# Editing a nanobody against a RidA family protein

The target is a RidA family protein from Sphingomonadales.

Target sequence: MPITKINPDTLPDAGSLGYTQVVTSPPGTLIFCSGQVALDRDGTPVPEDLAEQSRIAAGNVKLALEAAGATPGDITAMRLYIVDLDPEKMAAVGSALPALFGGSAPAATAIGVTSLADPDYKVEIEVTAVVS

Starting nanobody, numbered sequentially along the chain: EVQLVESGGGLVQAGGSLRLSCAASGSKSLGIVVGWYRQAPGKQRVVVASILGAGMTYYSNSVKGRFTISRDNAKNTVYLQMNSLKPEDTAVYYCWLQKLNGGEYWGQGTQVTVSS

The two are predicted to dock like this:
């Protein structure tokens, strides 16, 4: 059974913001992905551009899900970690998210941080998922 | 479907002011980021100002100190107050919003012409 996305009337309309307030799942295999950054297996230099980093990180999320037999539609929650978040940076990261979502995003959080573990990275994407 | 309708453009003398408004319909709220882009004749569309939620703002260097973006979530409307206008501000101004899933929506644009 697929996950269920719920936007209750008692909370702001997350659908108009592009995400979901609450996600529920039937029993299944819980999938926890490590946060993904703009690093590929070949050691390609990290691009300077945040939107390009976001596209690489989103692609890596998809690869991680595929290894667990999942697709982006199985994502229950997403966390975005963005270095020195501002509106332009949020827009740049958001431009990469259609690769992951065809409709509304799952439960989602976007957080500004001072730095990531390696200073070359400007965005990190963490997801959890469930497959039945 | 989200639809954006701009208003408030027009012809103004250099040094003057205009206030642009953008009303969103088809959504109960503005997106997580909403803002204004402009396109001068023969130029690329570039960001002017944007706002995240009701607080944090971004301004391009060419408009800092002269333009102020704000949003009124109750009216589902974003504003751009443009003061000390210069001929180089002449452009079509577009309202834009982005949802967290990456969906973007653009208005039809409103012309701003600043005469010297």
């Amino acid at each position: 059974m697929p996950i269920t996305k719920i936007n209750p009337d008692t909370l702001p309309d997350a659908g108009s913001l592009g995400y979901t307030q609450v996600v529920t799942s039937p029993p299944g295999t819980l999938i926890f992905c490590s946060g993904q950054v703009a690093l590929d297996r070949d050691g390609t230099p990290v691009p300077e551009d945040l939107a390009e980093q976001s596209r690489i990180a989103a692609g890596n999320v998809k690869l991680a899900l595929e290894a667990a037999g999942a697709t982006p539609g199985d994502i229950t929650a997403m966390r975005l970690y963005i270095v020195d978040l501002d509106p332009e940076k949020m827009a740049a990261v958001g431009s990469a998210l259609p690769a992951l979502f065809g409709g509304s995003a799952p439960a989602a959080t976007a957080i500004g941080v001072t730095s990531l573990a390696d200073p070359d990275y400007k965005v990190e994407i963490e997801v959890t998922a469930v497959v039945s | 479907e989200v639809q954006l309708v701009e208003s408030g453009g027009g012809l103004v003398q250099a040094g003057g002011s205009l206030r642009l408004s953008c009303a969103a319909s088809g959504s109960k709220s503005l997106g997580i980021v909403v803002g204004w882009y402009r396109q001068a004749p023969g130029k690329q569309r570039v960001v002017v100002a944007s706002i995240l939620g009701a607080g944090m703002t971004y301004y391009s260097n060419s408009v800092k100190g002269r333009f102020t973006i704000s949003r009124d979530n109750a009216k589902n409307t974003v504003y751009l107050q443009m003061n000390s206008l210069k001929p180089e501000d002449t452009a079509v101004y577009y309202c834009w919003l982005q949802k967290l899933n990456g969906g973007e929506y653009w208005g039809q644009g409103t012309q701003v012409t600043v005469s010297s």

All structures and effects on binding described here were predicted by computer rather than measured.

## CDR2 and CDR3

The first variant made two CDR2 edits, L52K/Y58R. The starting nanobody had no dependable placement on the target, so neither old residue had known contacts. Predicted affinity fell. The variant could not be placed either, leaving no structural explanation.

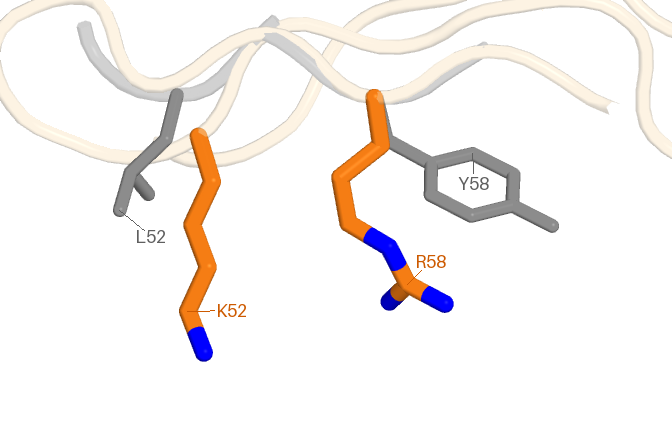
L52K/Y58R with the old binder overlaid on the new pose, in the colours used throughout: old side chains gray, new ones orange and target residues blue (none is close enough here). The close-ups each come from a single predicted structure, whose polar contacts are dashed; only those that persist from model to model count as bonds in the text.

G102S gave a small polar side chain to a CDR3 glycine, also without known partners. It was predicted to impair binding. Glycine's flexibility may have mattered, but the pose remained too uncertain to tell.

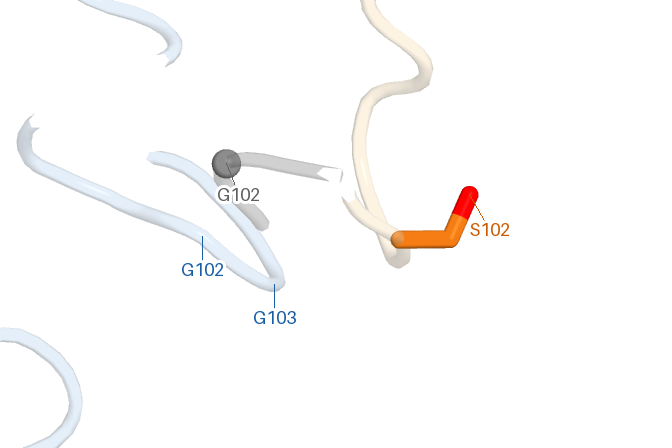
G102S near target G102 and G103, with the old binder overlaid on the new pose.

K99S shortened a CDR3 lysine, again of unknown contacts, and removed its charge. Predicted affinity fell, with no reliable pose to show why. The starting design remained the running best.

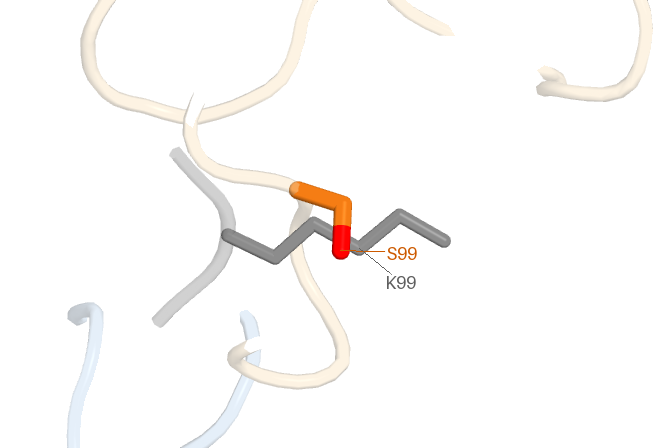
K99S with the old binder overlaid on the new pose and no target residue close enough to draw.

L52M exchanged the CDR2 leucine, whose contacts were still unknown, for methionine. Predicted affinity rose sharply, and this became the running best. The nanobody now had a credible pose, with its M52 against P87 and M90 in a target helix. An unbranched, flexible, nonpolar side chain probably fitted this surface better than branched leucine, and without the charge of the lysine tried earlier.

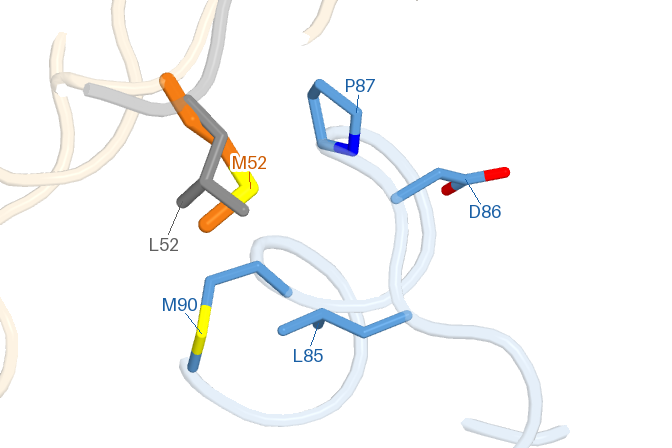
L52M beside target L85, D86, P87 and M90.

## The middle of CDR3

In that pose, the binder's K99 lay along target S16, L17 and G18. The next variant, K99T, was predicted to impair binding severely, and its placement became uncertain. Threonine may be too short to cover the surface that lysine's long hydrocarbon stem reached.

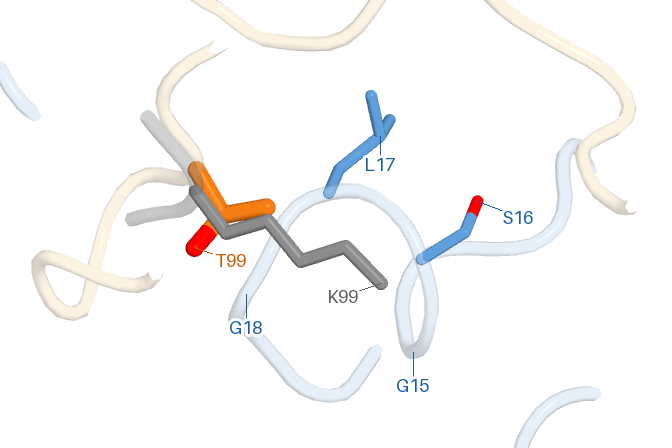
K99T beside target G15, S16, L17 and G18.

L100I altered a leucine that touched target G18 and Y19 and shared a backbone hydrogen bond with target L17. Predicted affinity fell steeply, and no trustworthy pose remained. Isoleucine is the same size but branches closer to the backbone, so shape probably mattered here as well as hydrophobicity.

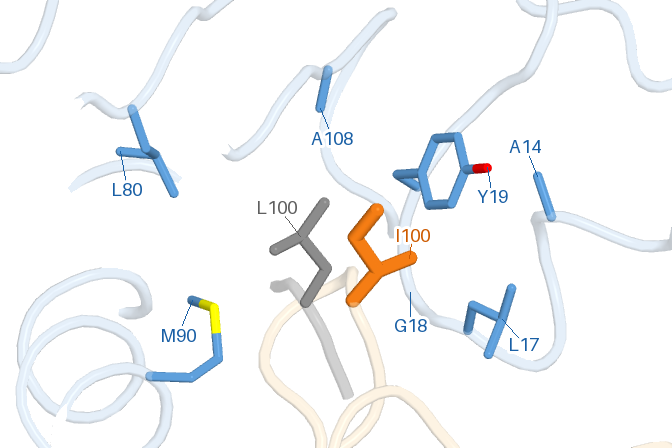
L100I overlaid on the earlier pose, near target L17, G18 and Y19.

N101T replaced an asparagine that touched target G18, G103 and S104 and hydrogen-bonded to the backbone of that G103. The edit was predicted to improve binding and joined L52M in the running best. The new threonine paired its backbone with that of target G18, made further hydrogen bonds to the target backbone at G18 and S104, and rested against target L97 and F101. Its compact mix of hydroxyl and methyl likely suited a spot bordered by both exposed backbone and nonpolar side chains.

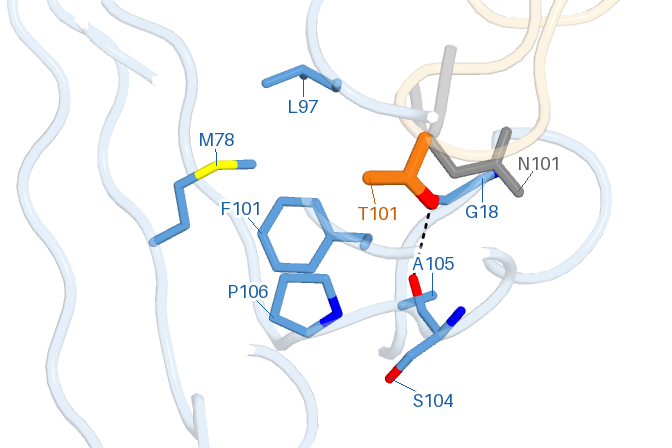
N101T among target G18, L97, F101 and S104.

K99S was then tested on this background, where the lysine touched target S16 and L17. Predicted affinity fell a long way, and the pose was no longer reliable. As with threonine, lost reach is a plausible cause, though both edits also removed a positive charge.

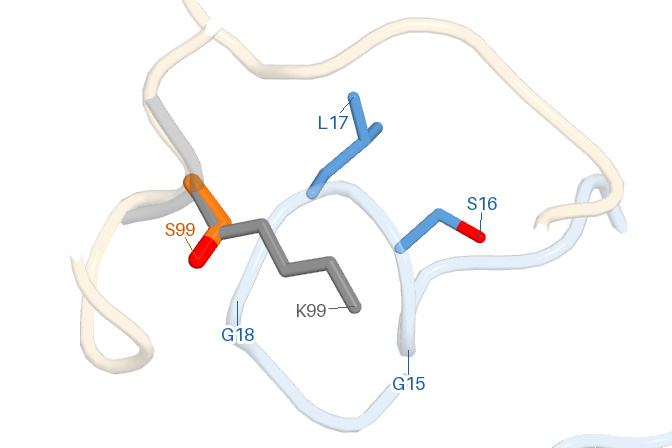
K99S beside target G15, S16, L17 and G18.

L100Y put an aromatic ring in place of the leucine, which now touched target L97 as well as G18 and Y19 and still bonded to the target backbone at L17. It was predicted to impair binding greatly, leaving the placement in doubt. Tyrosine may be too bulky for a space that fitted leucine.

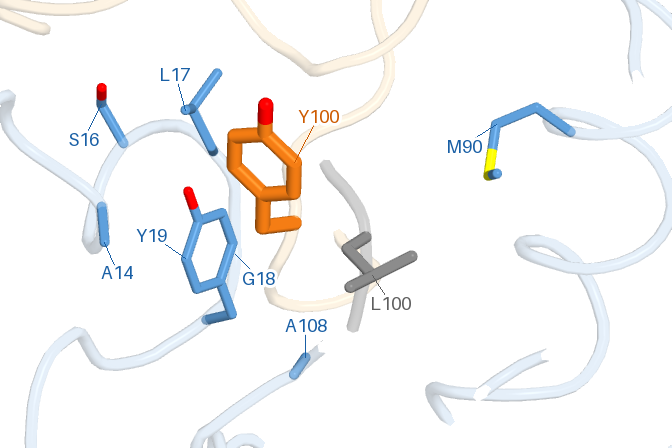
L100Y overlaid on the earlier pose, near target L17, G18 and Y19.

T101I removed the hydroxyl from the threonine that bonded to target G18 and S104 and touched target L97 and F101. Predicted affinity fell. Isoleucine kept the backbone pairing and reached more of the target, including M78, A105 and P106, while the binder's K99 regained contact with target G18. The other hydrogen bonds at position 101 were gone, however, and the extra nonpolar contact apparently did not repay their loss.

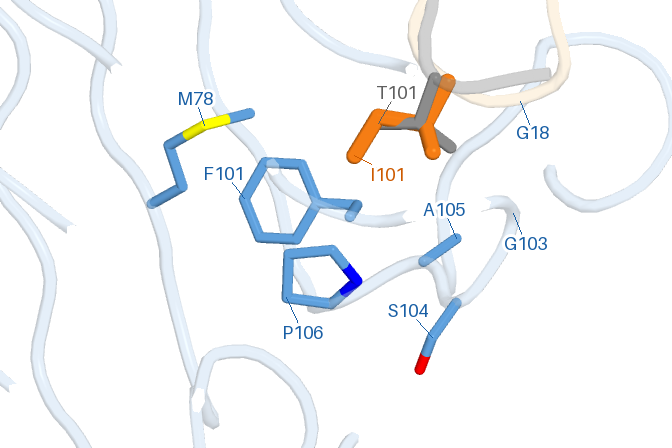
T101I among target G18, M78, F101, A105 and P106.

L100T placed a smaller, polar residue where leucine met target L17, G18, Y19 and L97. A large fall in predicted affinity followed, with no dependable pose. Together with isoleucine and tyrosine, this suggested a site particular about leucine's size and shape.

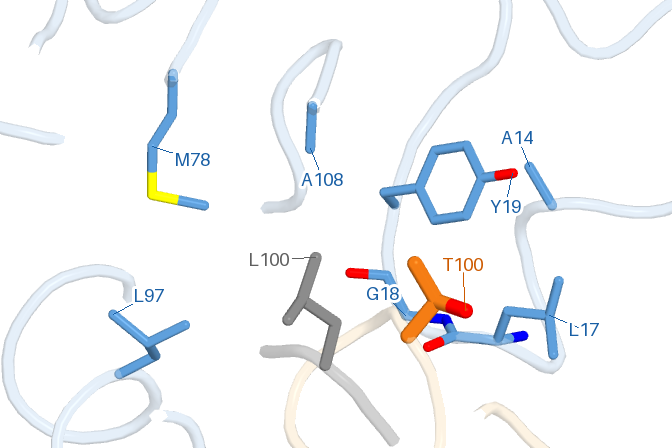
L100T overlaid on the earlier pose, near target L17, G18, Y19 and L97.

Y58M/T101Q changed both the CDR2 tyrosine lying against target P87 and E88 and the threonine bonded to target G18 and S104. The pair was predicted to impair binding heavily, and the pose became unreliable. Glutamine may have been too long, or the tyrosine ring may have been missed; the effects could not be separated.

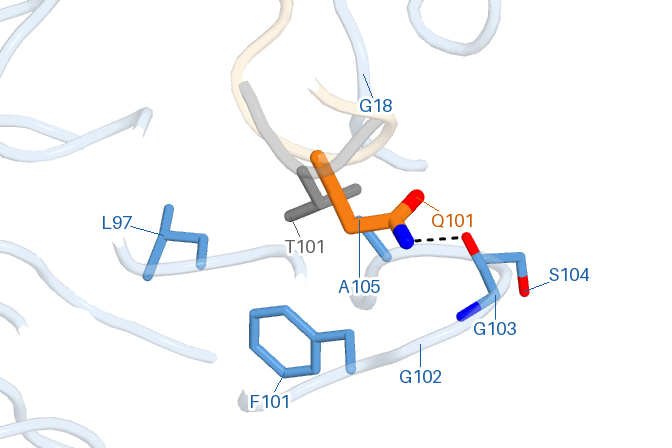
T101Q, from the Y58M/T101Q variant, near target G18, L97, F101 and S104.

T101Y alone put a large ring at that same threonine's position, between target G18, L97, F101 and S104. Predicted affinity fell sharply. Tyrosine kept the backbone pairing with target G18 and hydrogen-bonded to the target backbone at G102 and G103, but lacked threonine's other bonds and its contact with target L97. The binder's Q98 also lost a hydrogen bond to target A91, suggesting that the ring had shifted the loop.

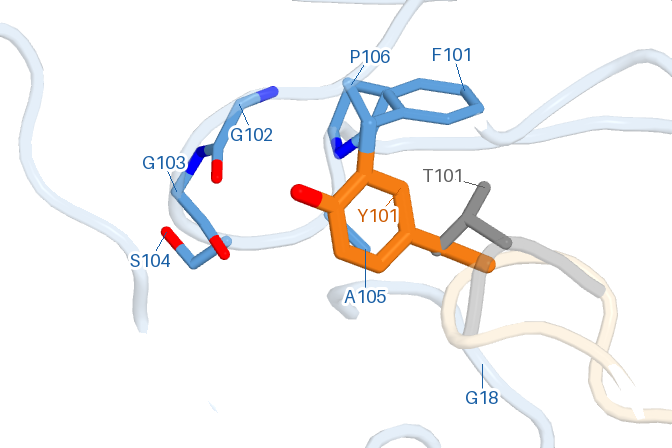
T101Y near target G18, F101, G102, G103 and S104.

## Across the three loops

I51W enlarged a CDR2 residue that only grazed target P87. The edit was predicted to impair binding substantially. Tryptophan still just brushed that proline. Although the binder's M52 gained contact with target D86, its Q98 and T101 lost their hydrogen bonds to target A91 and S104. The added bulk may have disturbed how the loops sat together.

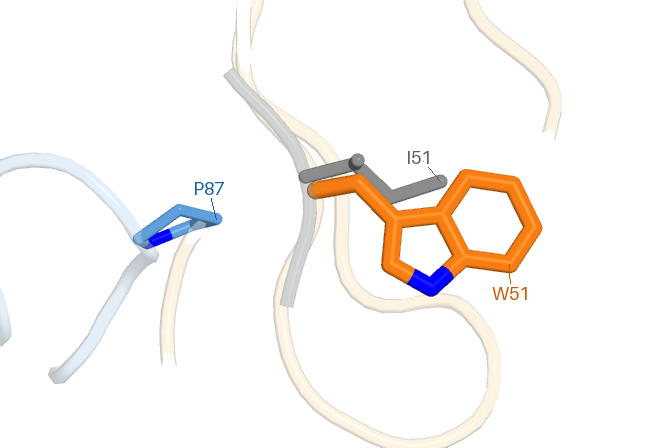
I51W near target P87.

M56W replaced a CDR2 methionine resting on target D86 and P87. Predicted affinity fell markedly, and the nanobody could no longer be placed with confidence. A broad, rigid ring may not follow the start of the target helix as methionine did.

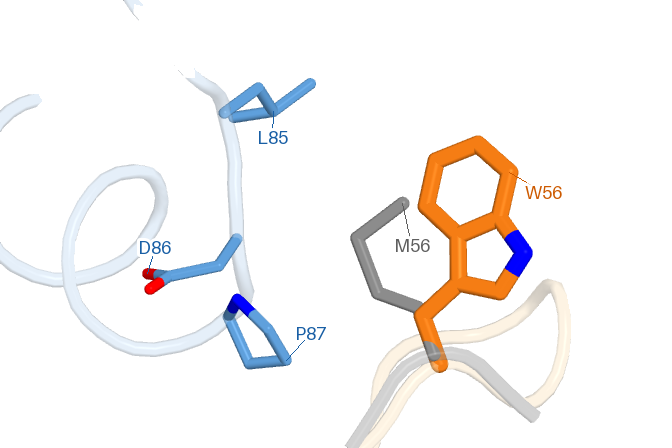
M56W overlaid on the earlier pose, near target L85, D86 and P87.

K28L/I51S changed a CDR1 lysine touching target D13, along with the isoleucine at the edge of target P87. Together they were predicted to impair binding badly, and the pose was uncertain. Losing a positive charge near an aspartate could have hurt, as could weaker support for CDR2, but neither edit was tested alone.

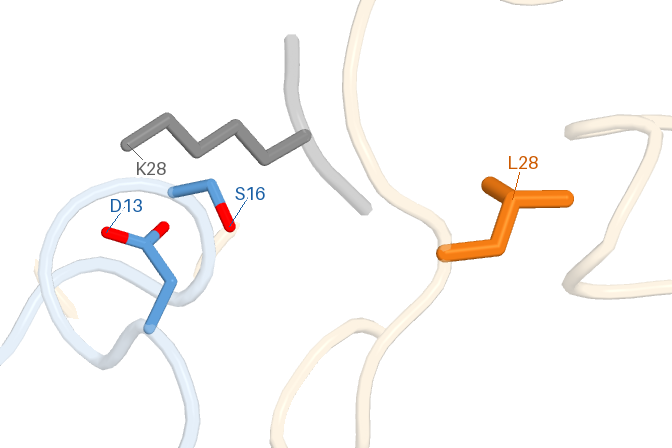
K28L, from the K28L/I51S variant, overlaid on the earlier pose near target D13 and S16.

Y58K/Q98I replaced the tyrosine against target P87 and E88 and a CDR3 glutamine that touched target A91 and G94 and hydrogen-bonded to the backbone of A91. Predicted affinity rose greatly, making this the running best. The binder's K58 formed salt bridges with target D86 and E88 while staying against P87. Its I98 lay on target A91, G94 and S95, giving up glutamine's hydrogen bond, and its T101 lost the bond to target S104.

Charge pairing and a snug nonpolar fit along the helix may both have helped, but neither edit can take the credit alone. Arginine at 58 had not shown such a benefit, though it came with L52K and without a reliable pose.

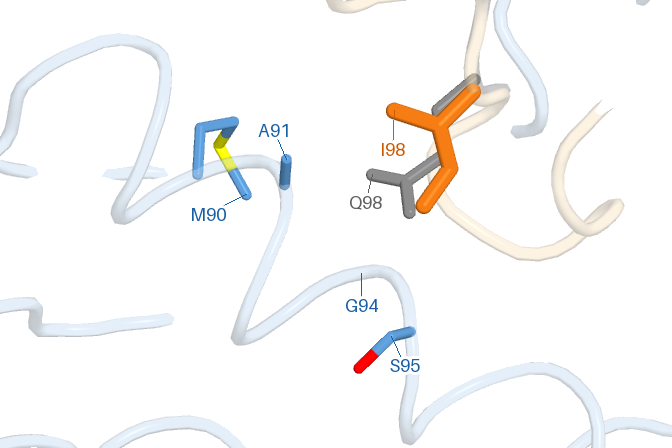
Q98I, from the Y58K/Q98I variant, beside target M90, A91, G94 and S95.

## The whole interface

The best design overall carried L52M/Y58K/Q98I/N101T. It had a confidently modelled interface and far higher predicted affinity than the start.

Final sequence: EVQLVESGGGLVQAGGSLRLSCAASGSKSLGIVVGWYRQAPGKQRVVVASIMGAGMTKYSNSVKGRFTISRDNAKNTVYLQMNSLKPEDTAVYYCWLIKLTGGEYWGQGTQVTVSS

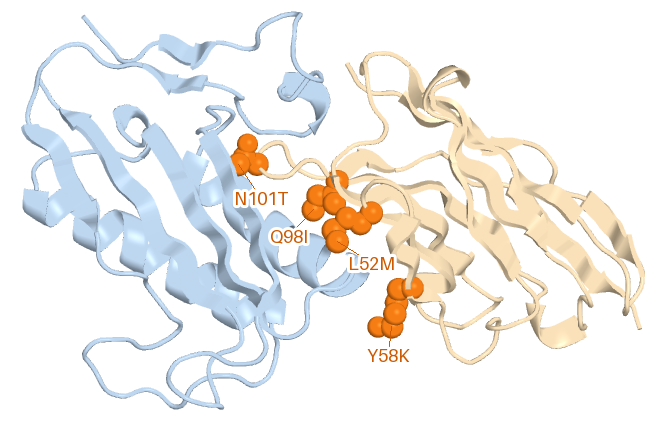
The final complex, with the target pale blue, the binder pale orange and the side chains that differ from the start as orange spheres.

The predictions favor a binder that covers the target's helical surface from P87 to S95 with nonpolar side chains. Flexible methionines at binder positions 52 and 56 suit the area around target P87, supported by the binder's I32, V33 and W96, none of which was varied. Lysine at 58, facing acidic target D86 and E88, and isoleucine at 98 are favored as a pair.

Along target S16 to Y19, the predictions favor a CDR3 that pairs backbone with backbone, carrying a long lysine at 99, leucine at 100 and a small, hydroxyl-bearing threonine at 101. In CDR1, K28 meets target D13 and S29 hydrogen-bonds to target S16, though their individual worth is untested.

The edits to avoid, on these predictions, are short side chains at binder position 99, reshaping the leucine at 100, removing the hydroxyl at 101, and large aromatic rings at 51, 56, 100 or 101.